User: An arginine with a leucine right beside it stands out on a helical face of the Pseudomonas aeruginosa lipase secretion chaperone. I want to understand what a 63-residue minibinder needs there.

Target sequence: RQREAAVNALRARIFSNEAPVAFFADEETYNQFTLERLAIRQDGKLSAEEKAAAIDRLRASLPEDQQESVLPQLQSELQQQTAVLQAAGAGPEAIRQMRQQLVGAEATTRLEQLDRQRSAWKGRLDDYFAEKSRIEGNTGLSEADRRAAVERLAEERFSEQERLRLGALEQMRQAEQR

Starting binder: MDFDDLSPENQKKAIKLALRYYRDGEPPNFSDIEKIFGDDNIFEYFEIIVELRDFFEDVFGKR

Computed backbone of the complex, before any changes:
Amino acid sequence: RQREAAVNALRARIFSNEAPVAFFADEETYNQFTLERLAIRQDGKLSAEEKAAAIDRLRASLPEDQQESVLPQLQSELQQQTAVLQAAGAGPEAIRQMRQQLVGAEATTRLEQLDRQRSAWKGRLDDYFAEKSRIEGNTGLSEADRRAAVERLAEERFSEQERLRLGALEQMRQAEQR
Amino acid sequence: MDFDDLSPENQKKAIKLALRYYRDGEPPNFSDIEKIFGDDNIFEYFEIIVELRDFFEDVFGKR
């Protein structure tokens, strides 16, 4: 029954004429959000700053259930447009302008903060694994001393919560580097 | 492995788990990830779901 419900939900997404009412409401909400956003973008009476603020207000005006309805397509659209810009060699300003047109200035600022946090985390991880490799290659230390030094390094560089995440991100980085 | 490497079916499943996490504040447990995606790459799926939920918080704010 649960498997059949999941299959029916997938079929409804593929064949829109058979979609459940809740599924249609999600698409209608995203379409309405998109139409209002495009109307703001095309308004020749608004400056770029006024357009970004109007998109902020539009985004902030959505009730929580409607926010959940638009989030998957916003994520997909932002990711797709970011990939296109990066493939074209565009820099951070082009990505910033694109984000502002989709979600407004305030959400874009928060997304940029997340980008910086992820970049800093990657750098900290790279530095940690480089130093870990140096310790593990130090034949002047016993194996027990090498393990203790690596443990001390991790405690020095990362909070307890960050150490819980370390393995998953390292595994993703190793897969990308192969 | 990142979100873009996932099949469209698995992208949809990851988004659903990330929306549940965003809505309820409870991260998915590894047993649920294993049931949904299989026993390969469980940590990668967990991190993808966390990153999606972080994105949702940045767009609409914390719940």
């Amino acid at each position: 029954r649960q498997r059949e419900a999941a299959v029916n939900a997938l079929r409804a997404r593929i064949f829109s004429n058979e979609a459940p009412v809740a599924f249609f409401a999600d698409e209608e909400t995203y379409n309405q959000f998109t139409l209002e956003r495009l109307a703001i973008r095309q308004d020749g009476k608004l400056s770029a700053e006024e357009k970004a603020a109007a998109i902020d207000r539009l985004r902030a005006s959505l009730p929580e259930d409607q926010q959940e309805s638009v989030l998957p397509q916003l994520q997909s659209e932002l990711q797709q447009q970011t990939a296109v810009l990066q493939a074209a060699g565009a820099g951070p300003e082009a990505i910033r302008q694109m984000r502002q047109q989709l979600v407004g200035a305030e959400a874009t600022t928060r997304l940029e903060q997340l980008d910086r946090q992820r970049s800093a985390w990657k750098g900290r991880l790279d530095d940690y694994f480089a130093e870990k490799s140096r310790i593990e290659g130090n034949t002047g230390l016993s194996e027990a001393d090498r393990r203790a030094a690596v443990e001390r390094l991790a405690e020095e560089r990362f909070s307890e919560q960050e150490r819980l995440r370390l393995g998953a991100l390292e595994q993703m980085r190793q897969a990308e580097q192969r | 492995m990142d979100f873009d490497d996932l099949s469209p079916e698995n992208q949809k499943k990851a988004i659903k788990l990330a929306l549940r996490y965003y809505r309820d504040g409870e991260p998915p447990n590894f047993s649920d990830i294993e049931k949904i995606f299989g026993d390969d790459n469980i940590f990668e799926y967990f991190e993808i779901i966390v990153e999606l939920r972080d994105f949702f918080e940045d767009v609409f704010g914390k719940r």

Advisor: All structures and outcomes here come from a prediction model and its scoring of the interface, with nothing measured in a lab. The starting binder, our first incumbent, has no reliable pose on the target.

User: Round one tries E44V/E47D in the binder's third helix. What happens?

Advisor: Computed binding stays about level. One acid becomes hydrophobic and another shortens, but the binder still has no settled position, so the start remains the incumbent.

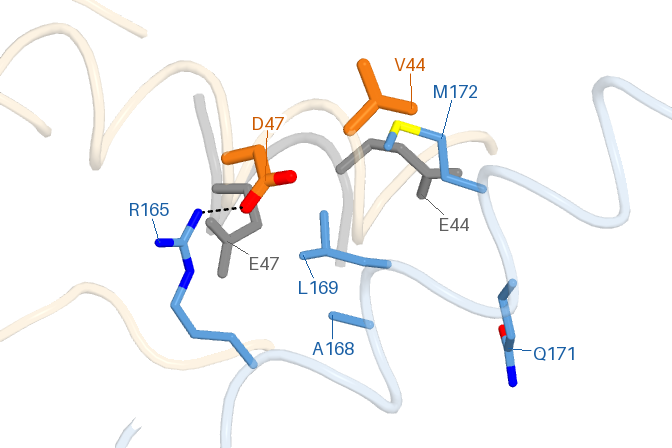
E44V/E47D near target Arg165, Ala168 and Met172, with old side chains gray, new ones orange and target residues blue. These views use one predicted model apiece and draw its polar contacts as dashes; the text follows the consensus of the predictions, so the two can differ.

User: And L52V/F60L, in the same helix?

Advisor: It scores below the start. Both hydrophobic side chains shrink, and with no trustworthy pose, contacts cannot explain the drop.

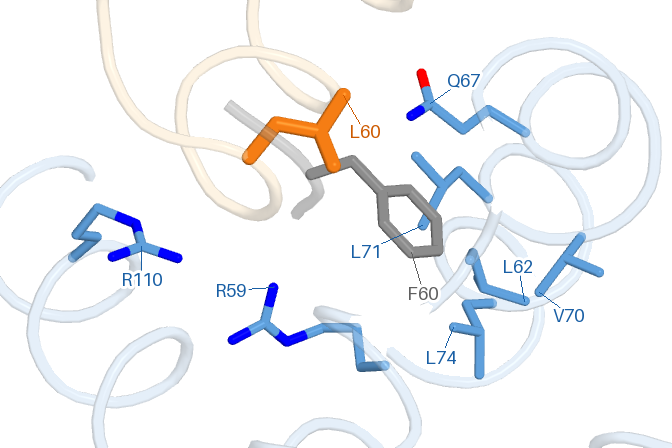
F60L with target Arg59, Gln67 and Leu71.

User: What about F3E/R23F, in the opening loop and first helix?

Advisor: This pair underperforms in silico. It trades an aromatic ring for an acid and a positive charge for a ring, and the placement stays uncertain.

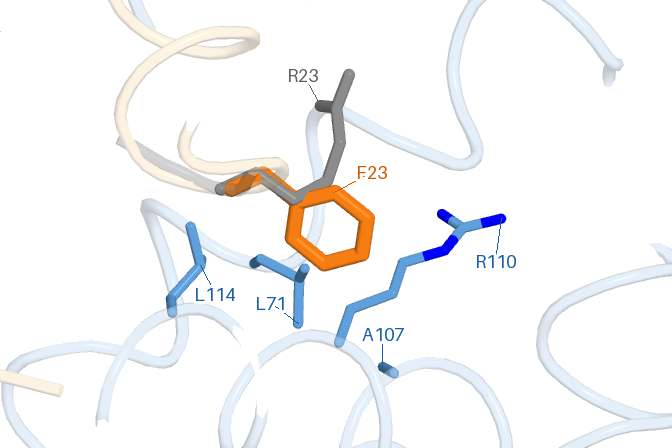
R23F with target Leu71, Arg110 and Leu114, the old binder laid onto the new pose.

User: How does L19N/E47H fare?

Advisor: It roughly ties with the start and is not kept. Neither a polar amide in the first helix nor one less acid in the third yields a dependable pose.

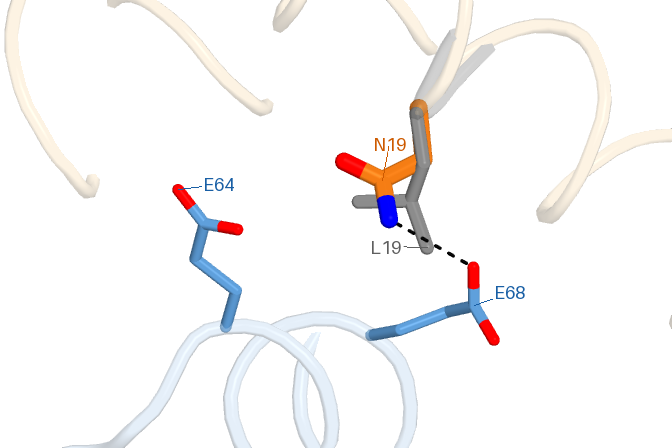
L19N with target Glu64 and Glu68, the old binder laid onto the new pose.

User: And E44R/L52I?

Advisor: It is inferior by the score. The third helix takes a charge reversal and a differently branched side chain, but there is still no credible interface to interpret.

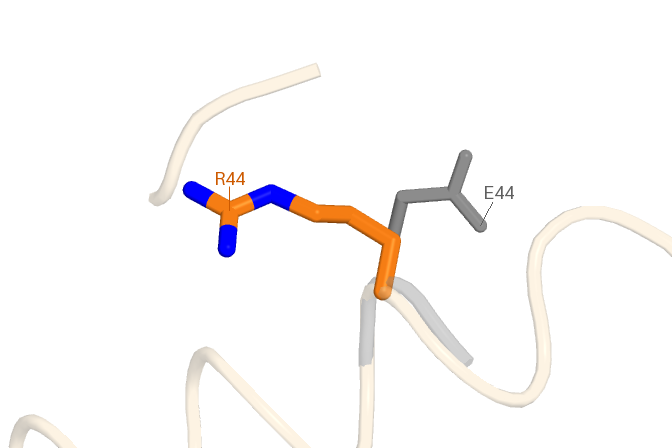
E44R, with the old binder laid onto the new pose and no target residue close enough to draw.

User: What does D58H/F60L do, near the end of that helix?

Advisor: It is predicted to strengthen binding greatly and becomes the incumbent. A confident pose appears. Binder His58 lies against target Arg110 and Leu114, with a backbone hydrogen bond to Arg110, while binder Leu60 rests on target Gln67 and Leu71.

A ring plausibly covers that largely greasy surface better than a short acid. F60L did not help alongside L52V, but neither substitution is tested alone, so the credit belongs to the pair.

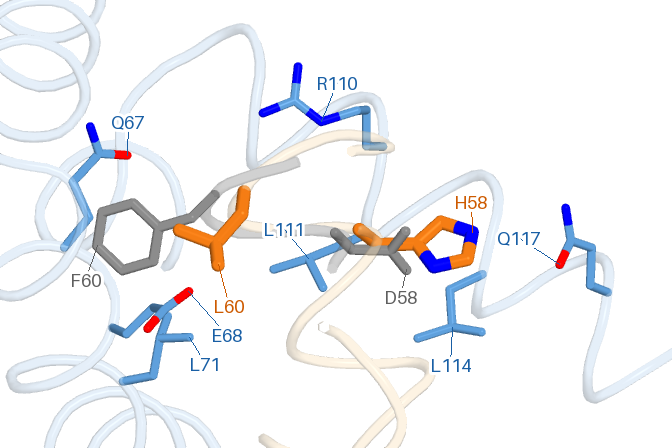
D58H/F60L with target Gln67, Leu71, Arg110 and Leu114.

User: Next is I15V/V59L, in the first and third helices.

Advisor: Computed binding goes up, and both are carried forward. Binder Val15 touches target Pro72, as isoleucine did. Binder Leu59 keeps valine's backbone hydrogen bonds to target Arg59 and Arg110 and its contact with Leu71, and it exchanges Leu111 for Arg59 and Val103. The longer side chain may fill this hollow better, though its share is not isolated.

Elsewhere, binder Lys16 meets target Glu68, binder Arg23 loses its salt bridge to that glutamate, and binder Asp54 leaves target Leu114.

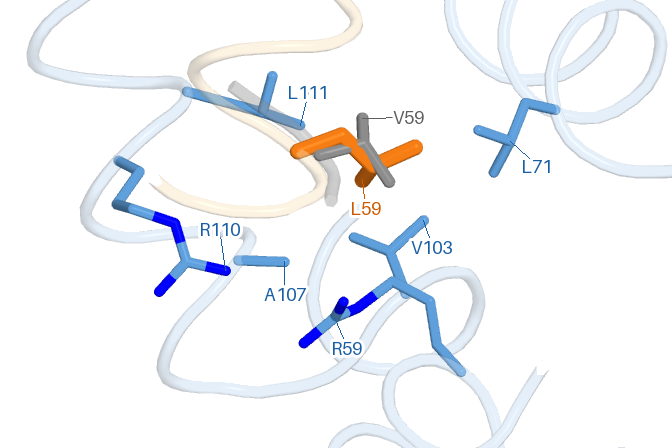
V59L with target Arg59, Leu71, Val103 and Arg110.

User: What comes of K16A/L59K/L60W?

Advisor: It scores far below the incumbent, and the pose is no longer reliable. Alanine removes the side chain that lay on target Glu68. Lysine puts a positive charge where binder Leu59 sat among hydrophobic groups and arginines, and tryptophan adds bulk where Leu60 met target Gln67 and Leu71. Any of these could contribute.

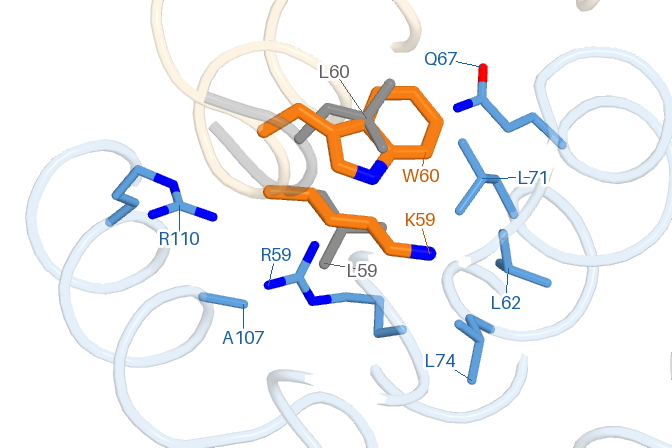
L59K/L60W laid onto the earlier pose, with target Arg59, Leu71 and Arg110.

User: And F55L/L60D, both in the third helix?

Advisor: Predicted binding is essentially unchanged, so the incumbent stays. Binder Phe55 covered target Gln75, Leu78 and Leu111, whereas leucine touches Gln75 and Leu114. Binder Asp60 gives up Gln67 and Leu71 for a salt bridge with target Arg59.

Binder Tyr22 also picks up target Glu68 and Leu71, while binder Lys16 and Leu19 leave Glu68. Gains and losses may cancel, which suggests position 60 need not be hydrophobic.

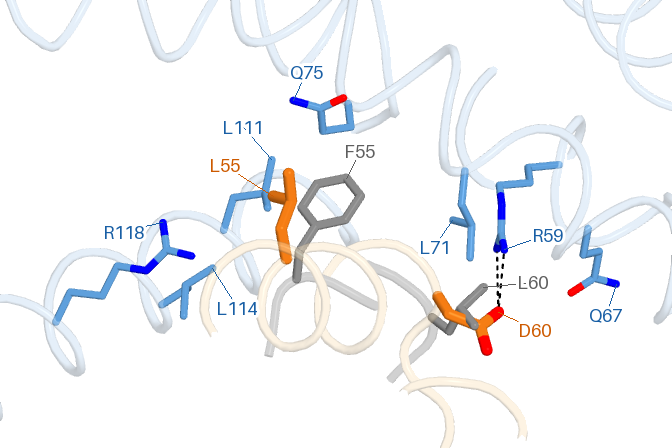
F55L/L60D with target Arg59, Leu71, Gln75 and Leu111.

User: What about E44R/F46L, earlier in that helix?

Advisor: It is predicted to weaken binding. Binder residue 44 touches target Met172 either way. Binder Phe46, however, spanned target Leu164, Arg165 and Ala168, and leucine holds no lasting contact. Binder Phe30 and Val50 lose contacts on that patch too. The ring's reach probably matters, although the charge reversal cannot be excluded.

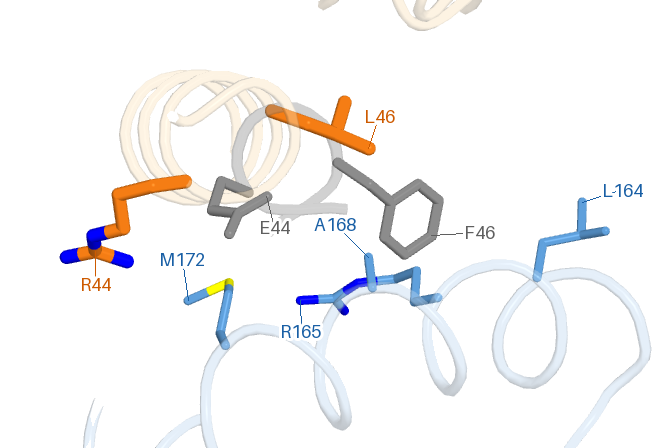
E44R/F46L with target Leu164, Arg165, Ala168 and Met172.

User: How does D4N/F55I compare?

Advisor: Computed binding goes down. In the binder's opening loop, Asn4 hydrogen-bonds to target Ser76, which aspartate only grazed. Binder Ile55 keeps target Gln75 but loses Leu78 and Leu111, and other contacts reshuffle, including binder Arg23 regaining target Glu68. Both smaller replacements for Phe55 miss those two leucines, so the ring seems to cover them best.

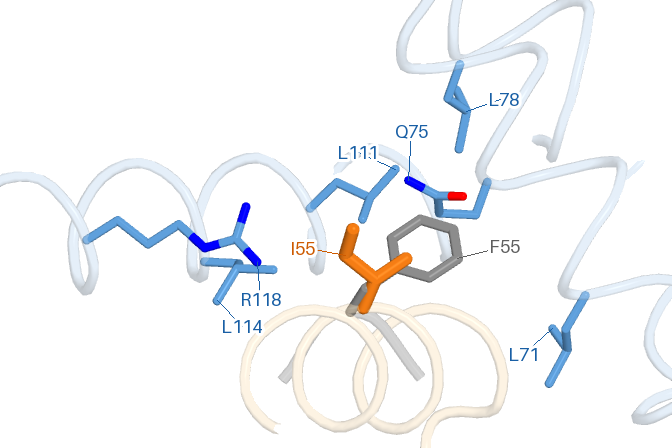
F55I with target Gln75, Leu78 and Leu111.

User: And D54E/F56E, on either side of that position?

Advisor: It underperforms badly in silico, leaving no dependable pose. Binder Asp54 had a salt bridge with target Arg165, and Phe56 lay on target Leu71. Replacing a ring with an acid against leucine, near target Glu68, is the likelier problem, but lengthening Asp54 could also hurt.

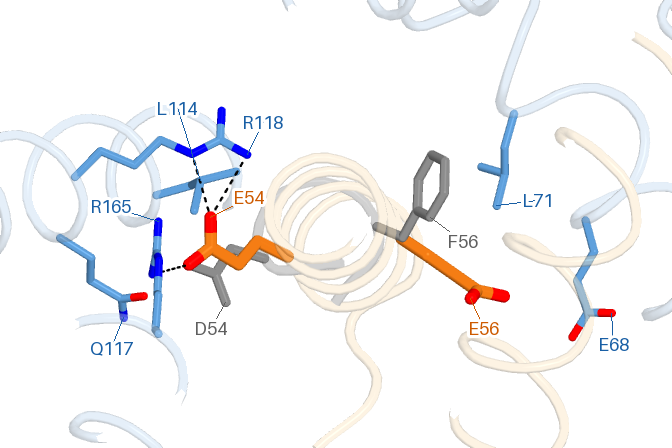
D54E/F56E with target Glu68, Leu71 and Arg165.

User: What happens with D4N/K16R/E44A?

Advisor: It is superior by the score and becomes the incumbent. In the first helix, binder Arg16 keeps lysine's contact with target Glu68 and adds a salt bridge, which suits its broad, positively charged tip. Binder Asn4 only brushes target Gln79, and Ala44 mostly withdraws from target Met172. Binder Leu19 gains target Gln67 as Leu60 loses it. The salt bridge is a plausible cause, but the substitutions arrive together.

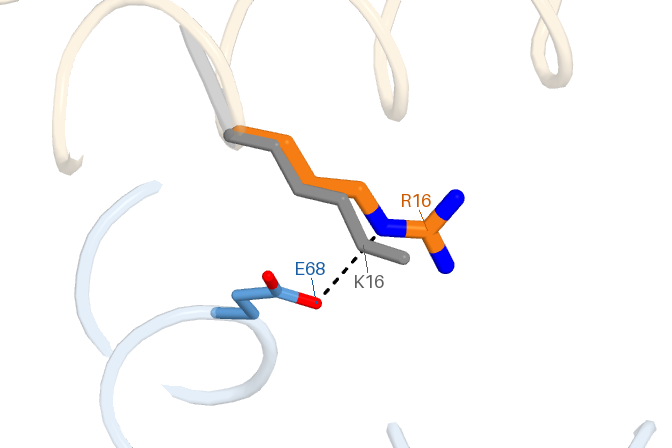
K16R with target Glu68.

User: What about R16V/L59Y/R63L, which includes the binder's tail?

Advisor: Computed binding goes down sharply. Binder Val16 and Leu63 make no stable contact, so the salt bridges to target Glu68 and Glu64 vanish. Binder Leu19 and Arg23 also leave target Gln67.

Binder Tyr59 adds target Leu74 and Ala107 but loses the backbone hydrogen bond to Arg59, and the opening loop gains contacts with target Ser76. The extra packing apparently cannot replace the charge pairs, though tyrosine's own effect is unknown.

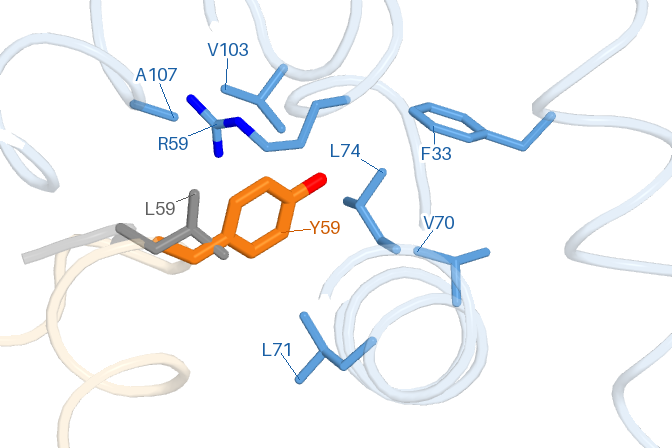
L59Y with target Arg59, Leu71, Leu74, Val103 and Ala107.

User: And L59R/L60V/R63Q?

Advisor: It is predicted to weaken binding severely, and the pose becomes uncertain. Arginine at binder position 59 would bring positive charge beside target Arg59 and Arg110, as lysine would. Valine shortens the side chain that lay on target Leu71, and glutamine cannot form the salt bridge to target Glu64. The causes cannot be separated.

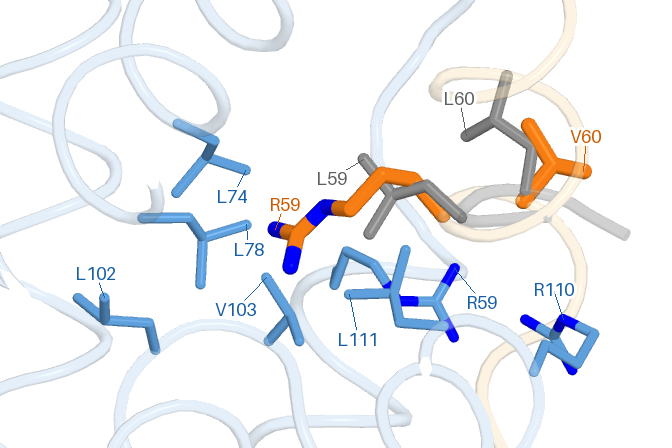
L59R/L60V laid onto the earlier pose, with target Arg59, Val103 and Arg110.

User: Which design is best overall?

Advisor: It is the one combining D58H/F60L, I15V/V59L and D4N/K16R/E44A, which scores far above the start and has a confidently predicted interface.

Final binder: MDFNDLSPENQKKAVRLALRYYRDGEPPNFSDIEKIFGDDNIFAYFEIIVELRDFFEHLLGKR

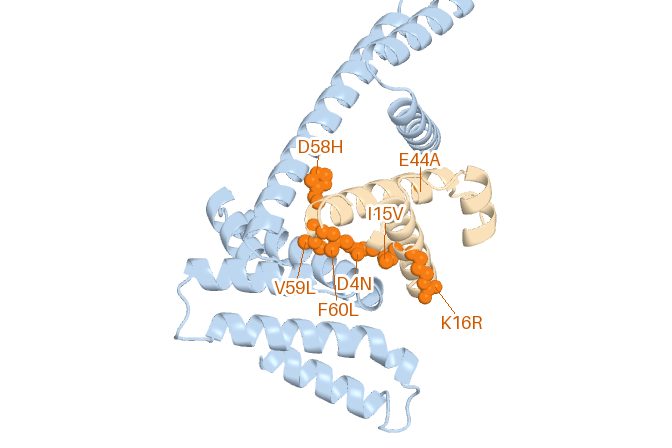
The final complex, with the target pale blue, the binder pale orange and side chains that differ from the start as orange spheres.

User: So what does this target want from a binder?

Advisor: The predictions favor a mostly hydrophobic center on the binder's third helix. Phe55 covers target Leu78 and Leu111, Phe56 and Leu59 meet target Leu71, and His58 lies on target Arg110 and Leu114. Position 60 looks more tolerant, taking leucine or, alongside F55L, aspartate.

They also favor complementary charges around that center: binder Arg16 and Arg63 for target Glu68 and Glu64, binder Lys12 for target Asp26, and binder Glu47 and Glu51 for target Arg165. Binder Phe43 and Phe46 add aromatic cover from target Leu164 to Met172.

They argue against positive charge at binder position 59, an acid at 56, smaller side chains at 46 and perhaps 55, and removing the arginines at 16 and 63. Each of those warnings is inferred from substitutions made in combination.